The target was Protein SnodProt1.

Target sequence: MQLTNLFYFAAALTSVSAATVSYDPGYGESGRALTAVACSDGKNGLITKYKWKTQGQIPKFPYIGGAQAVAGWNSPNCGTCWKLTYKGKSINVLAIDHTAAGFNISPAAMNALTNNQAVKLGRVDATATQVAISNCGLK

Starting minibinder sequence: DELERLVEEFLRIVRSAPEEELIELLNAIFYRRFTRRMVRRMRRRAERIARELREARGWRARISVRDGLFRVTIYDPDGEPVVRVVRAIQ

The predicted pose of the binder on its target:
Amino acid sequence: MQLTNLFYFAAALTSVSAATVSYDPGYGESGRALTAVACSDGKNGLITKYKWKTQGQIPKFPYIGGAQAVAGWNSPNCGTCWKLTYKGKSINVLAIDHTAAGFNISPAAMNALTNNQAVKLGRVDATATQVAISNCGLK
Amino acid sequence: DELERLVEEFLRIVRSAPEEELIELLNAIFYRRFTRRMVRRMRRRAERIARELREARGWRARISVRDGLFRVTIYDPDGEPVVRVVRAIQ
């Protein structure tokens, strides 16, 4: 009897989560100070890591928003990149802030996700997958 | 309501909980949508929480309601920030 039957390590599972996605005009304001969002200063903050002062300095602005994964200030999930998919259309957004459920993104990002239906839909159910930060234009 | 439940839980555990659990609960209490109708009550709640934190753990807080923003910063006994909340009052 061969006793070399190893535990198969599950291949890195791409975790796809159901998530609500809404929008907030505040994430479309290029001049809004990053001190107004959870991922501000502190060890994990975006001001600290990248020396940005405003949302408009983020490389892929306005593809930004609040994420449920960001529990609060200085969250280890600050600056994570998320691929959101709705009806076969995908966008990447940078998590810069907290939101209670799913994602809360800029109007432009919501329109890109929904084929210009952000205002009509208000909120959609999408899938979300964390992806490498290079997809959000970060190093 | 959920906010009252969270505050009651905070009061039960403030003396004994690990720092990380306390921070998680404080974030859950303060990282929420703030309406103009609720802001005075939230400020009073923040002041009560600040007193309990100082008494139980030696943590300190700064609370500000100014320029349409609700701000809370909480510091550990060494003066290091452990919670920082800025939310627009809607």
């Amino acid at each position: 009897m061969q006793l070399t039957n190893l535990f198969y390590f599950a291949a890195a599972l791409t975790s796809v989560s159901a998530a609500t996605v809404s929008y907030d005009p505040g994430y479309g304001e290029s001049g809004r100070a990053l001190t107004a969002v959870a991922c501000s200063d502190g060890k994990n903050g975006l001001i600290t890591k990248y020396k940005w002062k405003t949302q408009g300095q983020i490389p892929k602005f306005p593809y930004i928003g609040g994420a449920q994964a960001v529990a609060g200030w200085n969250s280890p999930n600050c600056g994570t990149c998320w691929k959101l998919t709705y009806k076969g259309k995908s966008i990447n957004v940078l998590a810069i802030d907290h939101t209670a459920a799913g994602f809360n993104i800029s109007p432009a990002a919501m329109n890109a996700l929904t084929n210009n239906q952000a205002v009509k839909l208000g909120r959609v159910d999408a899938t979300a997958t964390q992806v490498a930060i290079s997809n959000c234009g970060l190093k | 309501d959920e906010l009252e439940r969270l505050v009651e839980e905070f009061l039960r555990i403030v003396r004994s909980a690990p720092e990380e659990e306390l921070i998680e609960l404080l974030n859950a209490i303060f990282y929420r949508r703030f309406t103009r109708r609720m802001v005075r009550r939230m400020r009073r709640r923040a002041e009560r929480i600040a007193r309990e934190l100082r008494e139980a753990r030696g943590w300190r807080a700064r609370i500000s309601v100014r320029d349409g923003l609700f701000r809370v910063t909480i510091y550990d006994p060494d003066g290091e920030p452990v919670v920082r909340v800025v939310r627009a009052i809607q």

All structures and binding effects described here were computed rather than measured, and may be mistaken.

## Candidate 1: Val82→Met/Val83→Leu

Two valines in the binder's third strand, each only grazing target Trp73, were exchanged for larger hydrophobic residues. Predicted affinity decreased sharply relative to the parent, the best design so far and here the starting sequence.

Met82 and Leu83 still only grazed Trp73. Binder Tyr31 gained packing against Trp73 and a backbone hydrogen bond to target His98, but lost its bond to the Trp73 backbone, while binder Pro81 ceased to pack on Trp73. The added bulk may have shifted the binder, although these mixed changes did not clearly explain the loss.

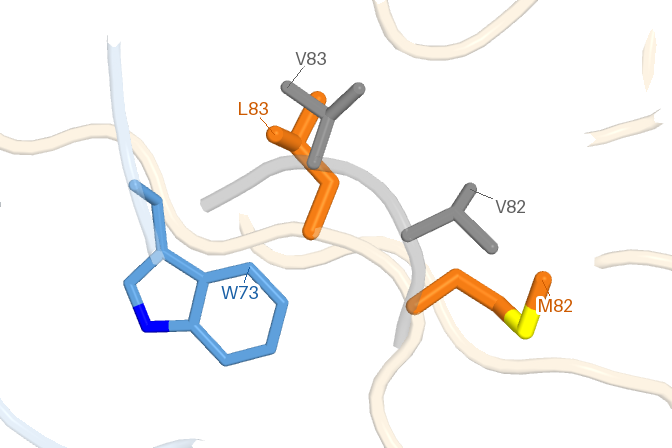
Val82→Met/Val83→Leu beside target Trp73, with old side chains in gray, new ones in orange and target residues in blue. Here and below, any dashes link polar atoms that lie close in one sampled model; the text follows the consensus of the predictions, so the two can differ.

## Candidate 2: Tyr31→Met/Val82→Tyr

Binder Tyr31, in a loop, lay against target Ala38, Gly72 and His98 and hydrogen-bonded to the Trp73 backbone, while Val82 brushed Trp73. The swaps were predicted to be strongly deleterious. No reliable binding pose emerged, perhaps because flexible methionine could not reproduce tyrosine's flat packing surface.

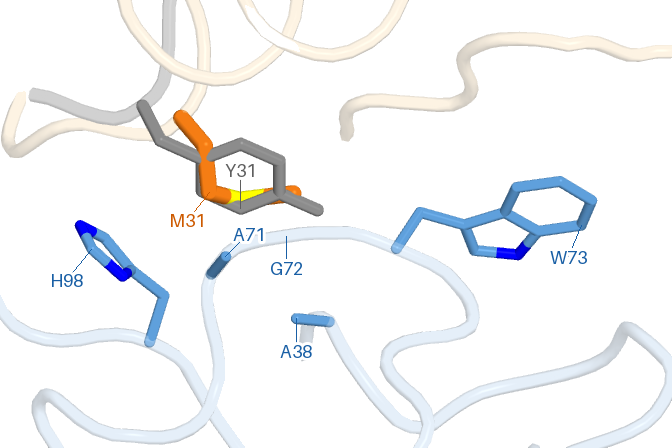
Tyr31→Met among target Ala38, Gly72, Trp73 and His98.

## Candidate 3: Tyr31→Ser/Val83→Ala

Both side chains were shortened, removing the ring that met target Ala38, Gly72 and His98 and trimming a valine at the edge of Trp73. A large decrease in predicted affinity followed. The binder could not be placed with confidence, and serine was probably too small to span that patch.

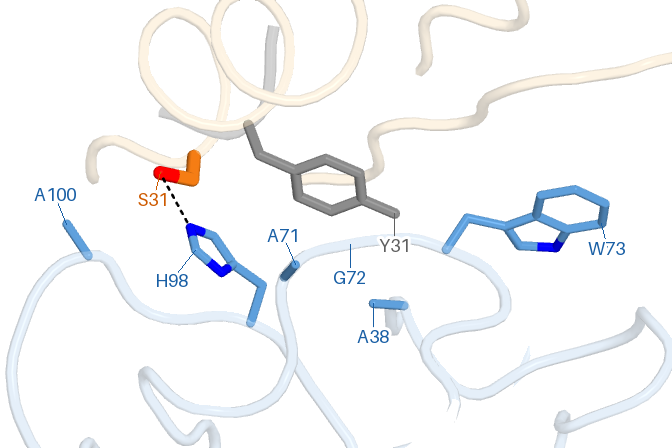
Tyr31→Ser with target Ala38, Gly72, Trp73 and His98.

## Candidate 4: Tyr31→Phe/Arg84→Met

In the parent, Tyr31 bonded to the backbone of target Trp73, while Arg84, in the third strand, rested on Trp73 and formed a salt bridge with target Asp41. Computed affinity decreased steeply, and the pose became uncertain. Phenylalanine kept the ring without its hydroxyl, and methionine kept a long chain without its charge, suggesting that at least one of these polar groups mattered.

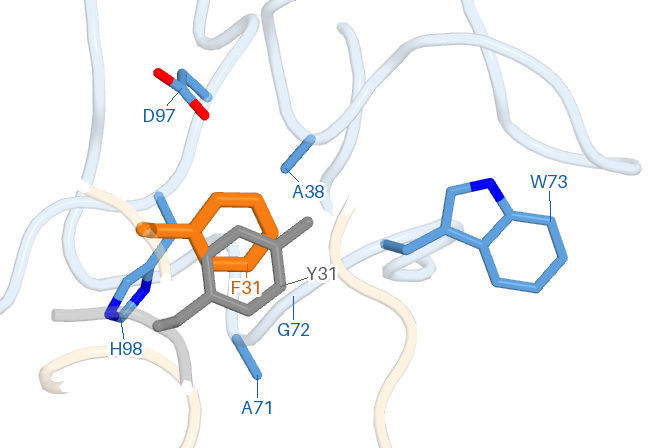
Tyr31→Phe near target Ala38, Gly72, Trp73 and His98.

## Candidate 5: Val82→Glu/Arg84→Glu

Glutamates replaced Val82, which skimmed target Trp73, and Arg84, which contacted both Trp73 and Asp41. The prediction was strongly deleterious, with no dependable pose. Two negative charges near the target's acidic Asp41 would plausibly have turned attraction into repulsion.

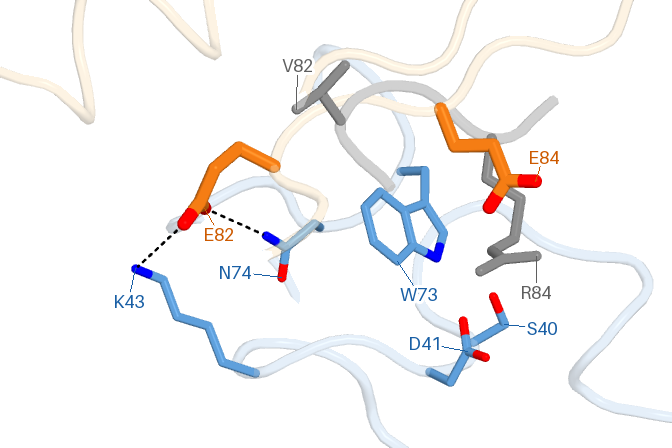
Val82→Glu/Arg84→Glu near target Asp41, Lys43 and Trp73.

## Candidate 6: Val82→Phe/Arg84→Pro

Here an aromatic residue took the marginal position beside target Trp73, and proline replaced the arginine paired with target Asp41. Modelled affinity decreased greatly, and the complex was poorly defined. Proline cannot form the salt bridge and, lacking a backbone amide hydrogen, may also have disrupted the strand.

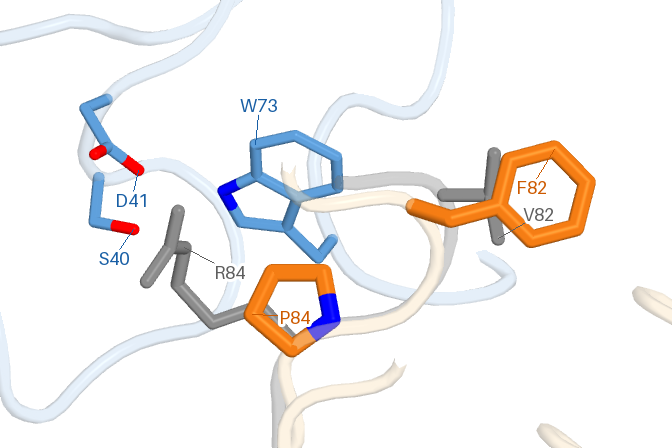
Val82→Phe/Arg84→Pro overlaid on the parent's pose, with target Ser40, Asp41 and Trp73.

## Candidate 7: Arg84→Ile/Arg87→Val

These third-strand arginines formed salt bridges with target Asp41 and Asp97, respectively. Replacing them was predicted to be highly deleterious and left no trustworthy pose. Isoleucine and valine generally suit strands, so lost charge pairing seemed a likelier cause than a damaged fold.

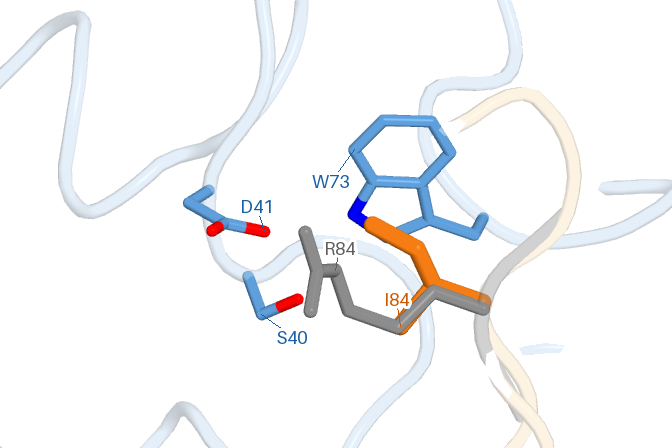
Arg84→Ile overlaid on the parent's pose, with target Ser40, Asp41 and Trp73.

## Candidate 8: Phe34→Pro/Val83→Tyr

Phe34, in a binder loop, made no persistent contact with the target, and Val83 touched target Trp73 only lightly. Predicted affinity increased, and this candidate became the parent.

Pro34 likewise lacked a steady contact, and Tyr83 only brushed Trp73. The differences lay elsewhere: binder Arg84 added packing against target Asp41, binder Arg87 gained a hydrogen bond to the backbone of target His98, and binder Pro81 lost its packing on Trp73. Proline may have stiffened the loop, or tyrosine may have adjusted the seating of the strand, but neither swap could be credited alone.

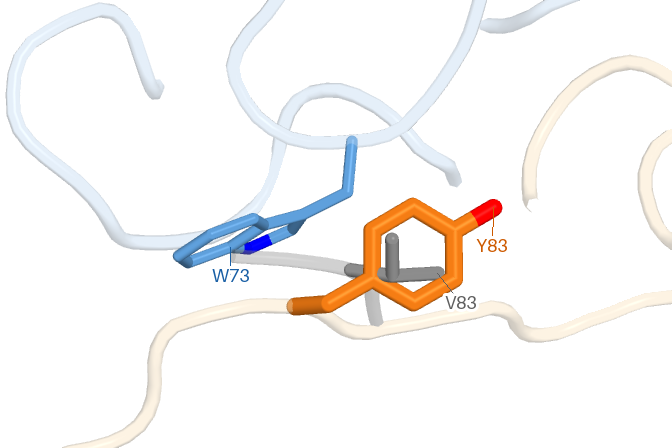
Val83→Tyr beside target Trp73.

## Candidate 9: Val86→Phe/Arg87→Gln

In the new parent's third strand, Val86 sat against target Ala36 and Val37, while Arg87 engaged target Asp97 and the His98 backbone. The pair was predicted to be strongly deleterious, and its contacts could not be assigned reliably. Phenylalanine may have been too bulky for the valine's site, and glutamine, although able to hydrogen-bond, offered Asp97 no opposite charge.

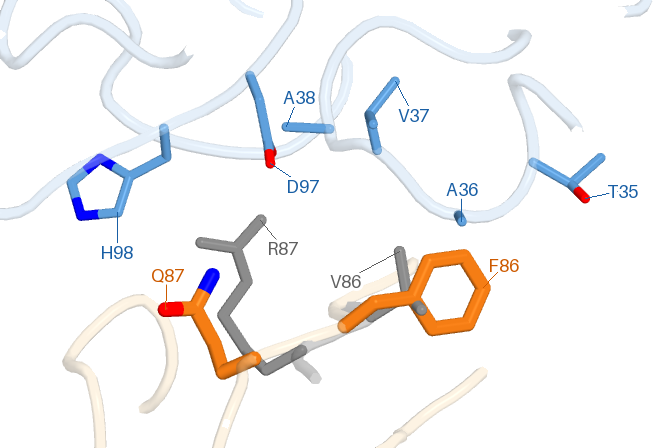
Val86→Phe/Arg87→Gln with target Ala36, Val37, Asp97 and His98.

## Candidate 10: Arg84→Leu/Arg87→Glu

The binder's partner for target Asp41 became hydrophobic, and its partner for target Asp97 became acidic. Expected affinity decreased by a wide margin, with no settled pose. Neither salt bridge remained possible, and Glu87 would probably have been repelled by Asp97.

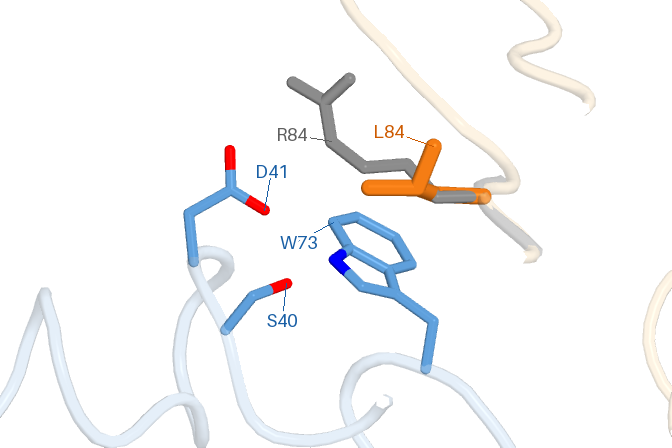
Arg84→Leu overlaid on the parent's pose, with target Ser40, Asp41 and Trp73.

## Candidate 11: Ile23→Val/Pro81→Val

Ile23, in the binder's second helix, had no lasting target contact, and the loop residue Pro81 now only grazed target Trp73. The swaps were predicted to be beneficial and were carried forward in a new parent.

Val23 packed against Trp73, whereas Val81 lightly touched target Asp41 and Trp73. One helical turn from Val23, binder Asn27 gained packing on target Ala71 and Gly72 and a hydrogen bond to the Trp73 backbone. Binder Tyr31 gave up its own bond to that backbone, and Arg84 lost its packing on Asp41 while keeping the salt bridge. A smaller residue at 23, or a loop freed of proline, may have let the helix settle against the target; their contributions were not separated.

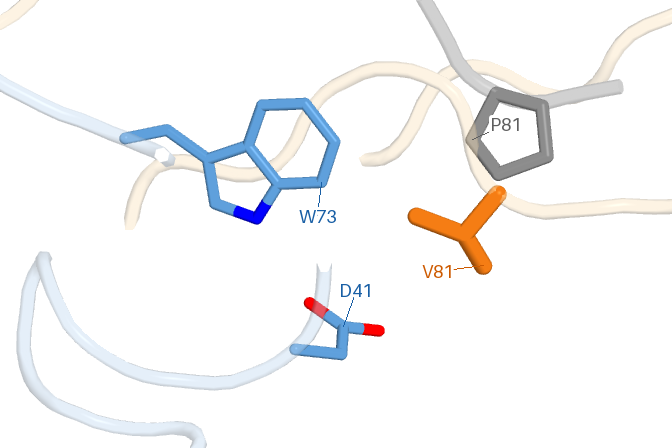
Pro81→Val beside target Asp41 and Trp73.

## Candidate 12: Arg84→Val/Val86→Leu

Arg84 now lay against target Thr35 and Trp73 while pairing with Asp41, and Val86 met target Ala36. Predicted affinity decreased markedly, and no convincing pose was found. Valine lacked arginine's reach and charge, a likely cause, while leucine may have crowded Ala36.

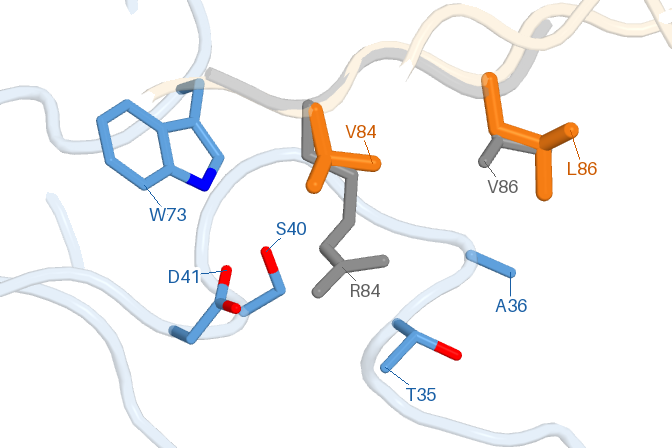
Arg84→Val/Val86→Leu overlaid on the parent's pose, with target Thr35, Ala36, Asp41 and Trp73.

## Candidate 13: Glu20→Asp/Arg84→Val

Glu20, in the second helix, had no stable target contact, whereas Arg84 engaged target Thr35, Asp41 and Trp73. This combination was predicted to be severely deleterious, leaving the binder's placement unresolved. Because the swap at 20 was conservative and removed no steady contact, losing Arg84 was the more probable cause, although aspartate can also weaken a helix.

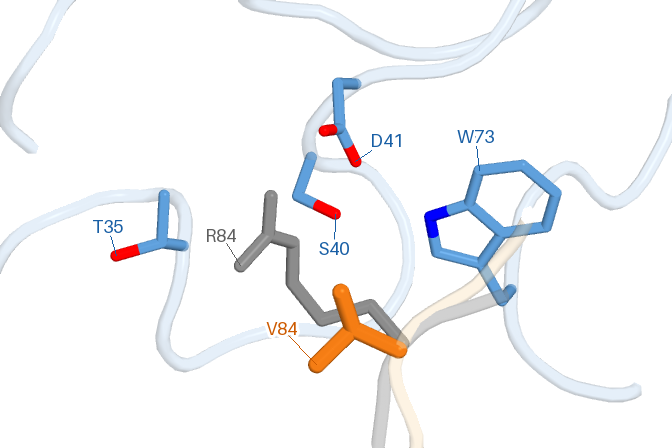
Arg84→Val overlaid on the parent's pose, with target Thr35, Asp41 and Trp73.

## Candidate 14: Tyr31→Ile/Tyr83→Gln

In this parent, Tyr31 nestled against target Ala38, Gly72, Trp73 and His98, bonding to His98 through its own backbone, and Tyr83 had come to pack on Trp73. Computed affinity decreased sharply, without a reliable pose. Branched isoleucine and polar glutamine were presumably poor substitutes for two broad rings around the tryptophan.

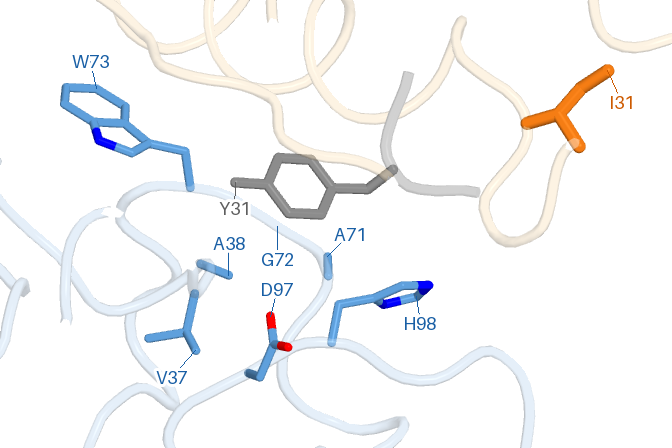
Tyr31→Ile overlaid on the parent's pose, with target Ala38, Gly72, Trp73 and His98.

## Candidate 15: Asn27→Glu/Arg33→Lys

Asn27 contacted target Ala71, Gly72 and the Trp73 backbone, while the binder's loop residue Arg33 formed a salt bridge with target Asp24. The predicted effect was strongly deleterious, and the binding mode was uncertain. Glutamate is longer than asparagine, and its charged side chain cannot donate a hydrogen bond, so it may have fitted poorly against the target backbone. Lysine preserved the positive charge but perhaps not the geometry of the bridge.

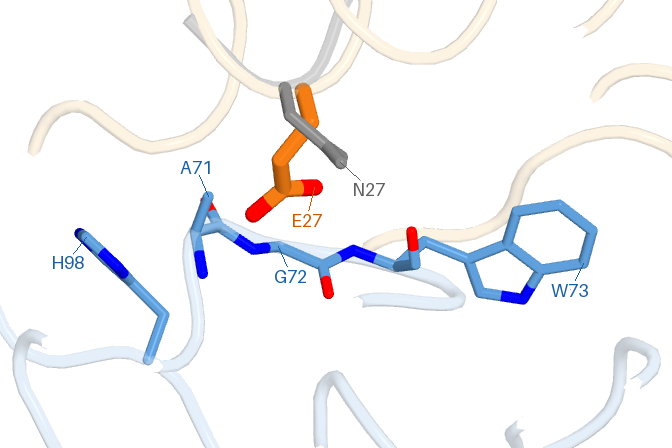
Asn27→Glu overlaid on the parent's pose, with target Ala71, Gly72 and Trp73.

## Candidate 16: Asn27→His/Tyr31→His

Histidines replaced two binder residues that together covered the target loop from Ala71 to Trp73. Modelled affinity showed a large decrease, and no pose was well supported. The imidazole ring may have been too bulky at 27, or too small and polar at 31.

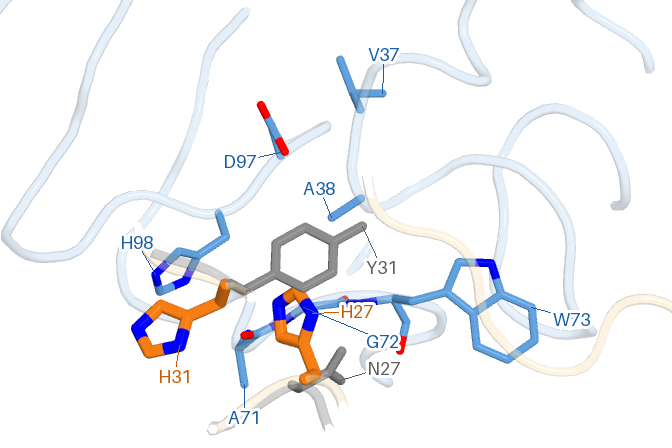
Asn27→His/Tyr31→His overlaid on the parent's pose, with target Ala38, Ala71, Gly72, Trp73 and His98.

## Candidate 17: Tyr31→Ser/Tyr83→Phe

Both binder tyrosines leaned on target Trp73, with Tyr31 also reaching Ala38, Gly72 and His98. The swaps were predicted to be highly deleterious and yielded no dependable complex. Since phenylalanine preserved the ring at 83, serine was the likelier cause, consistent with candidate 3.

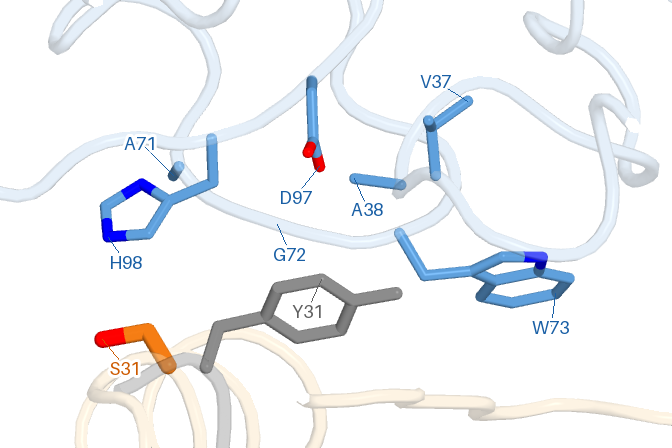
Tyr31→Ser among target Ala38, Gly72, Trp73 and His98.

## Candidate 18: Arg84→Val/Arg87→Leu

Aliphatic residues replaced the arginines that bridged to target Asp41 and Asp97. Predicted affinity decreased greatly, the pose was indeterminate, and the parent was retained. As in candidate 7, hydrophobic side chains apparently could not stand in for charge pairing with these aspartates.

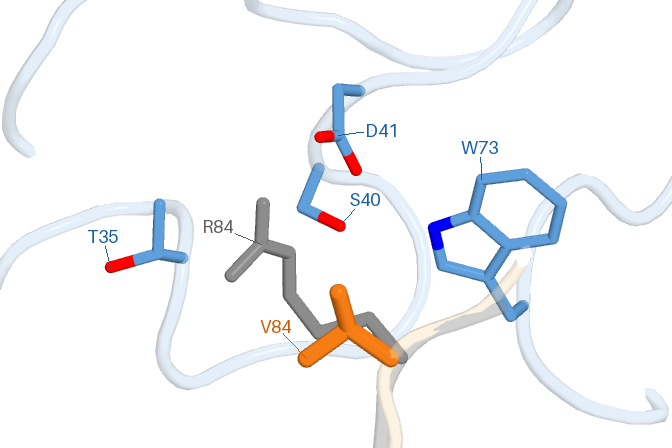
Arg84→Val overlaid on the parent's pose, with target Thr35, Ser40, Asp41 and Trp73.

## The resulting design and the target's preferences

Candidate 11 was the best design overall. It carried Ile23→Val/Phe34→Pro/Pro81→Val/Val83→Tyr relative to the start, with much higher predicted affinity and a confidently modelled interface.

Final sequence: DELERLVEEFLRIVRSAPEEELVELLNAIFYRRPTRRMVRRMRRRAERIARELREARGWRARISVRDGLFRVTIYDPDGEVVYRVVRAIQ

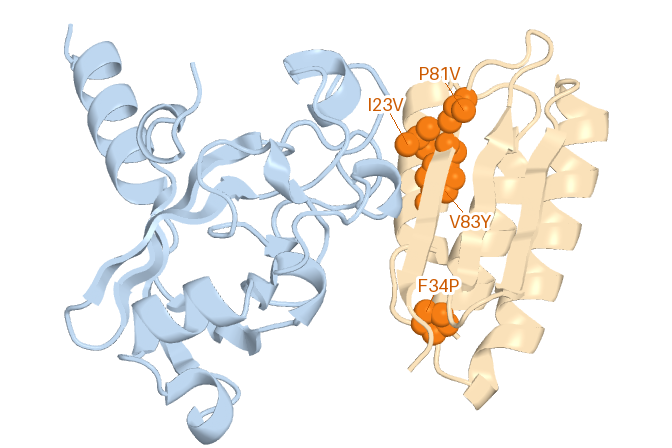
The whole final complex, with the target in pale blue, the binder in pale orange and side chains that differ from the start as orange spheres.

The predictions favored a binder that surrounded target Trp73, using a small hydrophobic residue at 23, tyrosines at 31 and 83, and the long side chain of Arg84. Tyr31 also spanned target Ala38, Gly72 and His98, while the short, neutral amide of binder Asn27 fitted against the target loop from Ala71 to Trp73. Around this core, they favored arginines at 33, 84 and 87 facing target Asp24, Asp41 and Asp97, respectively, and a compact valine at 86 against target Ala36.

They disfavored every candidate that replaced Tyr31, even with phenylalanine, or that removed or reversed the charge at 84 or 87. Larger residues at 27 and 86 also appeared only in candidates with much lower predicted affinity. Because swaps always came in pairs, these individual preferences remained inferences, best supported for Tyr31 and Arg84. Both predicted gains came from changing residues with little or no target contact while leaving the aromatic and charged anchors in place.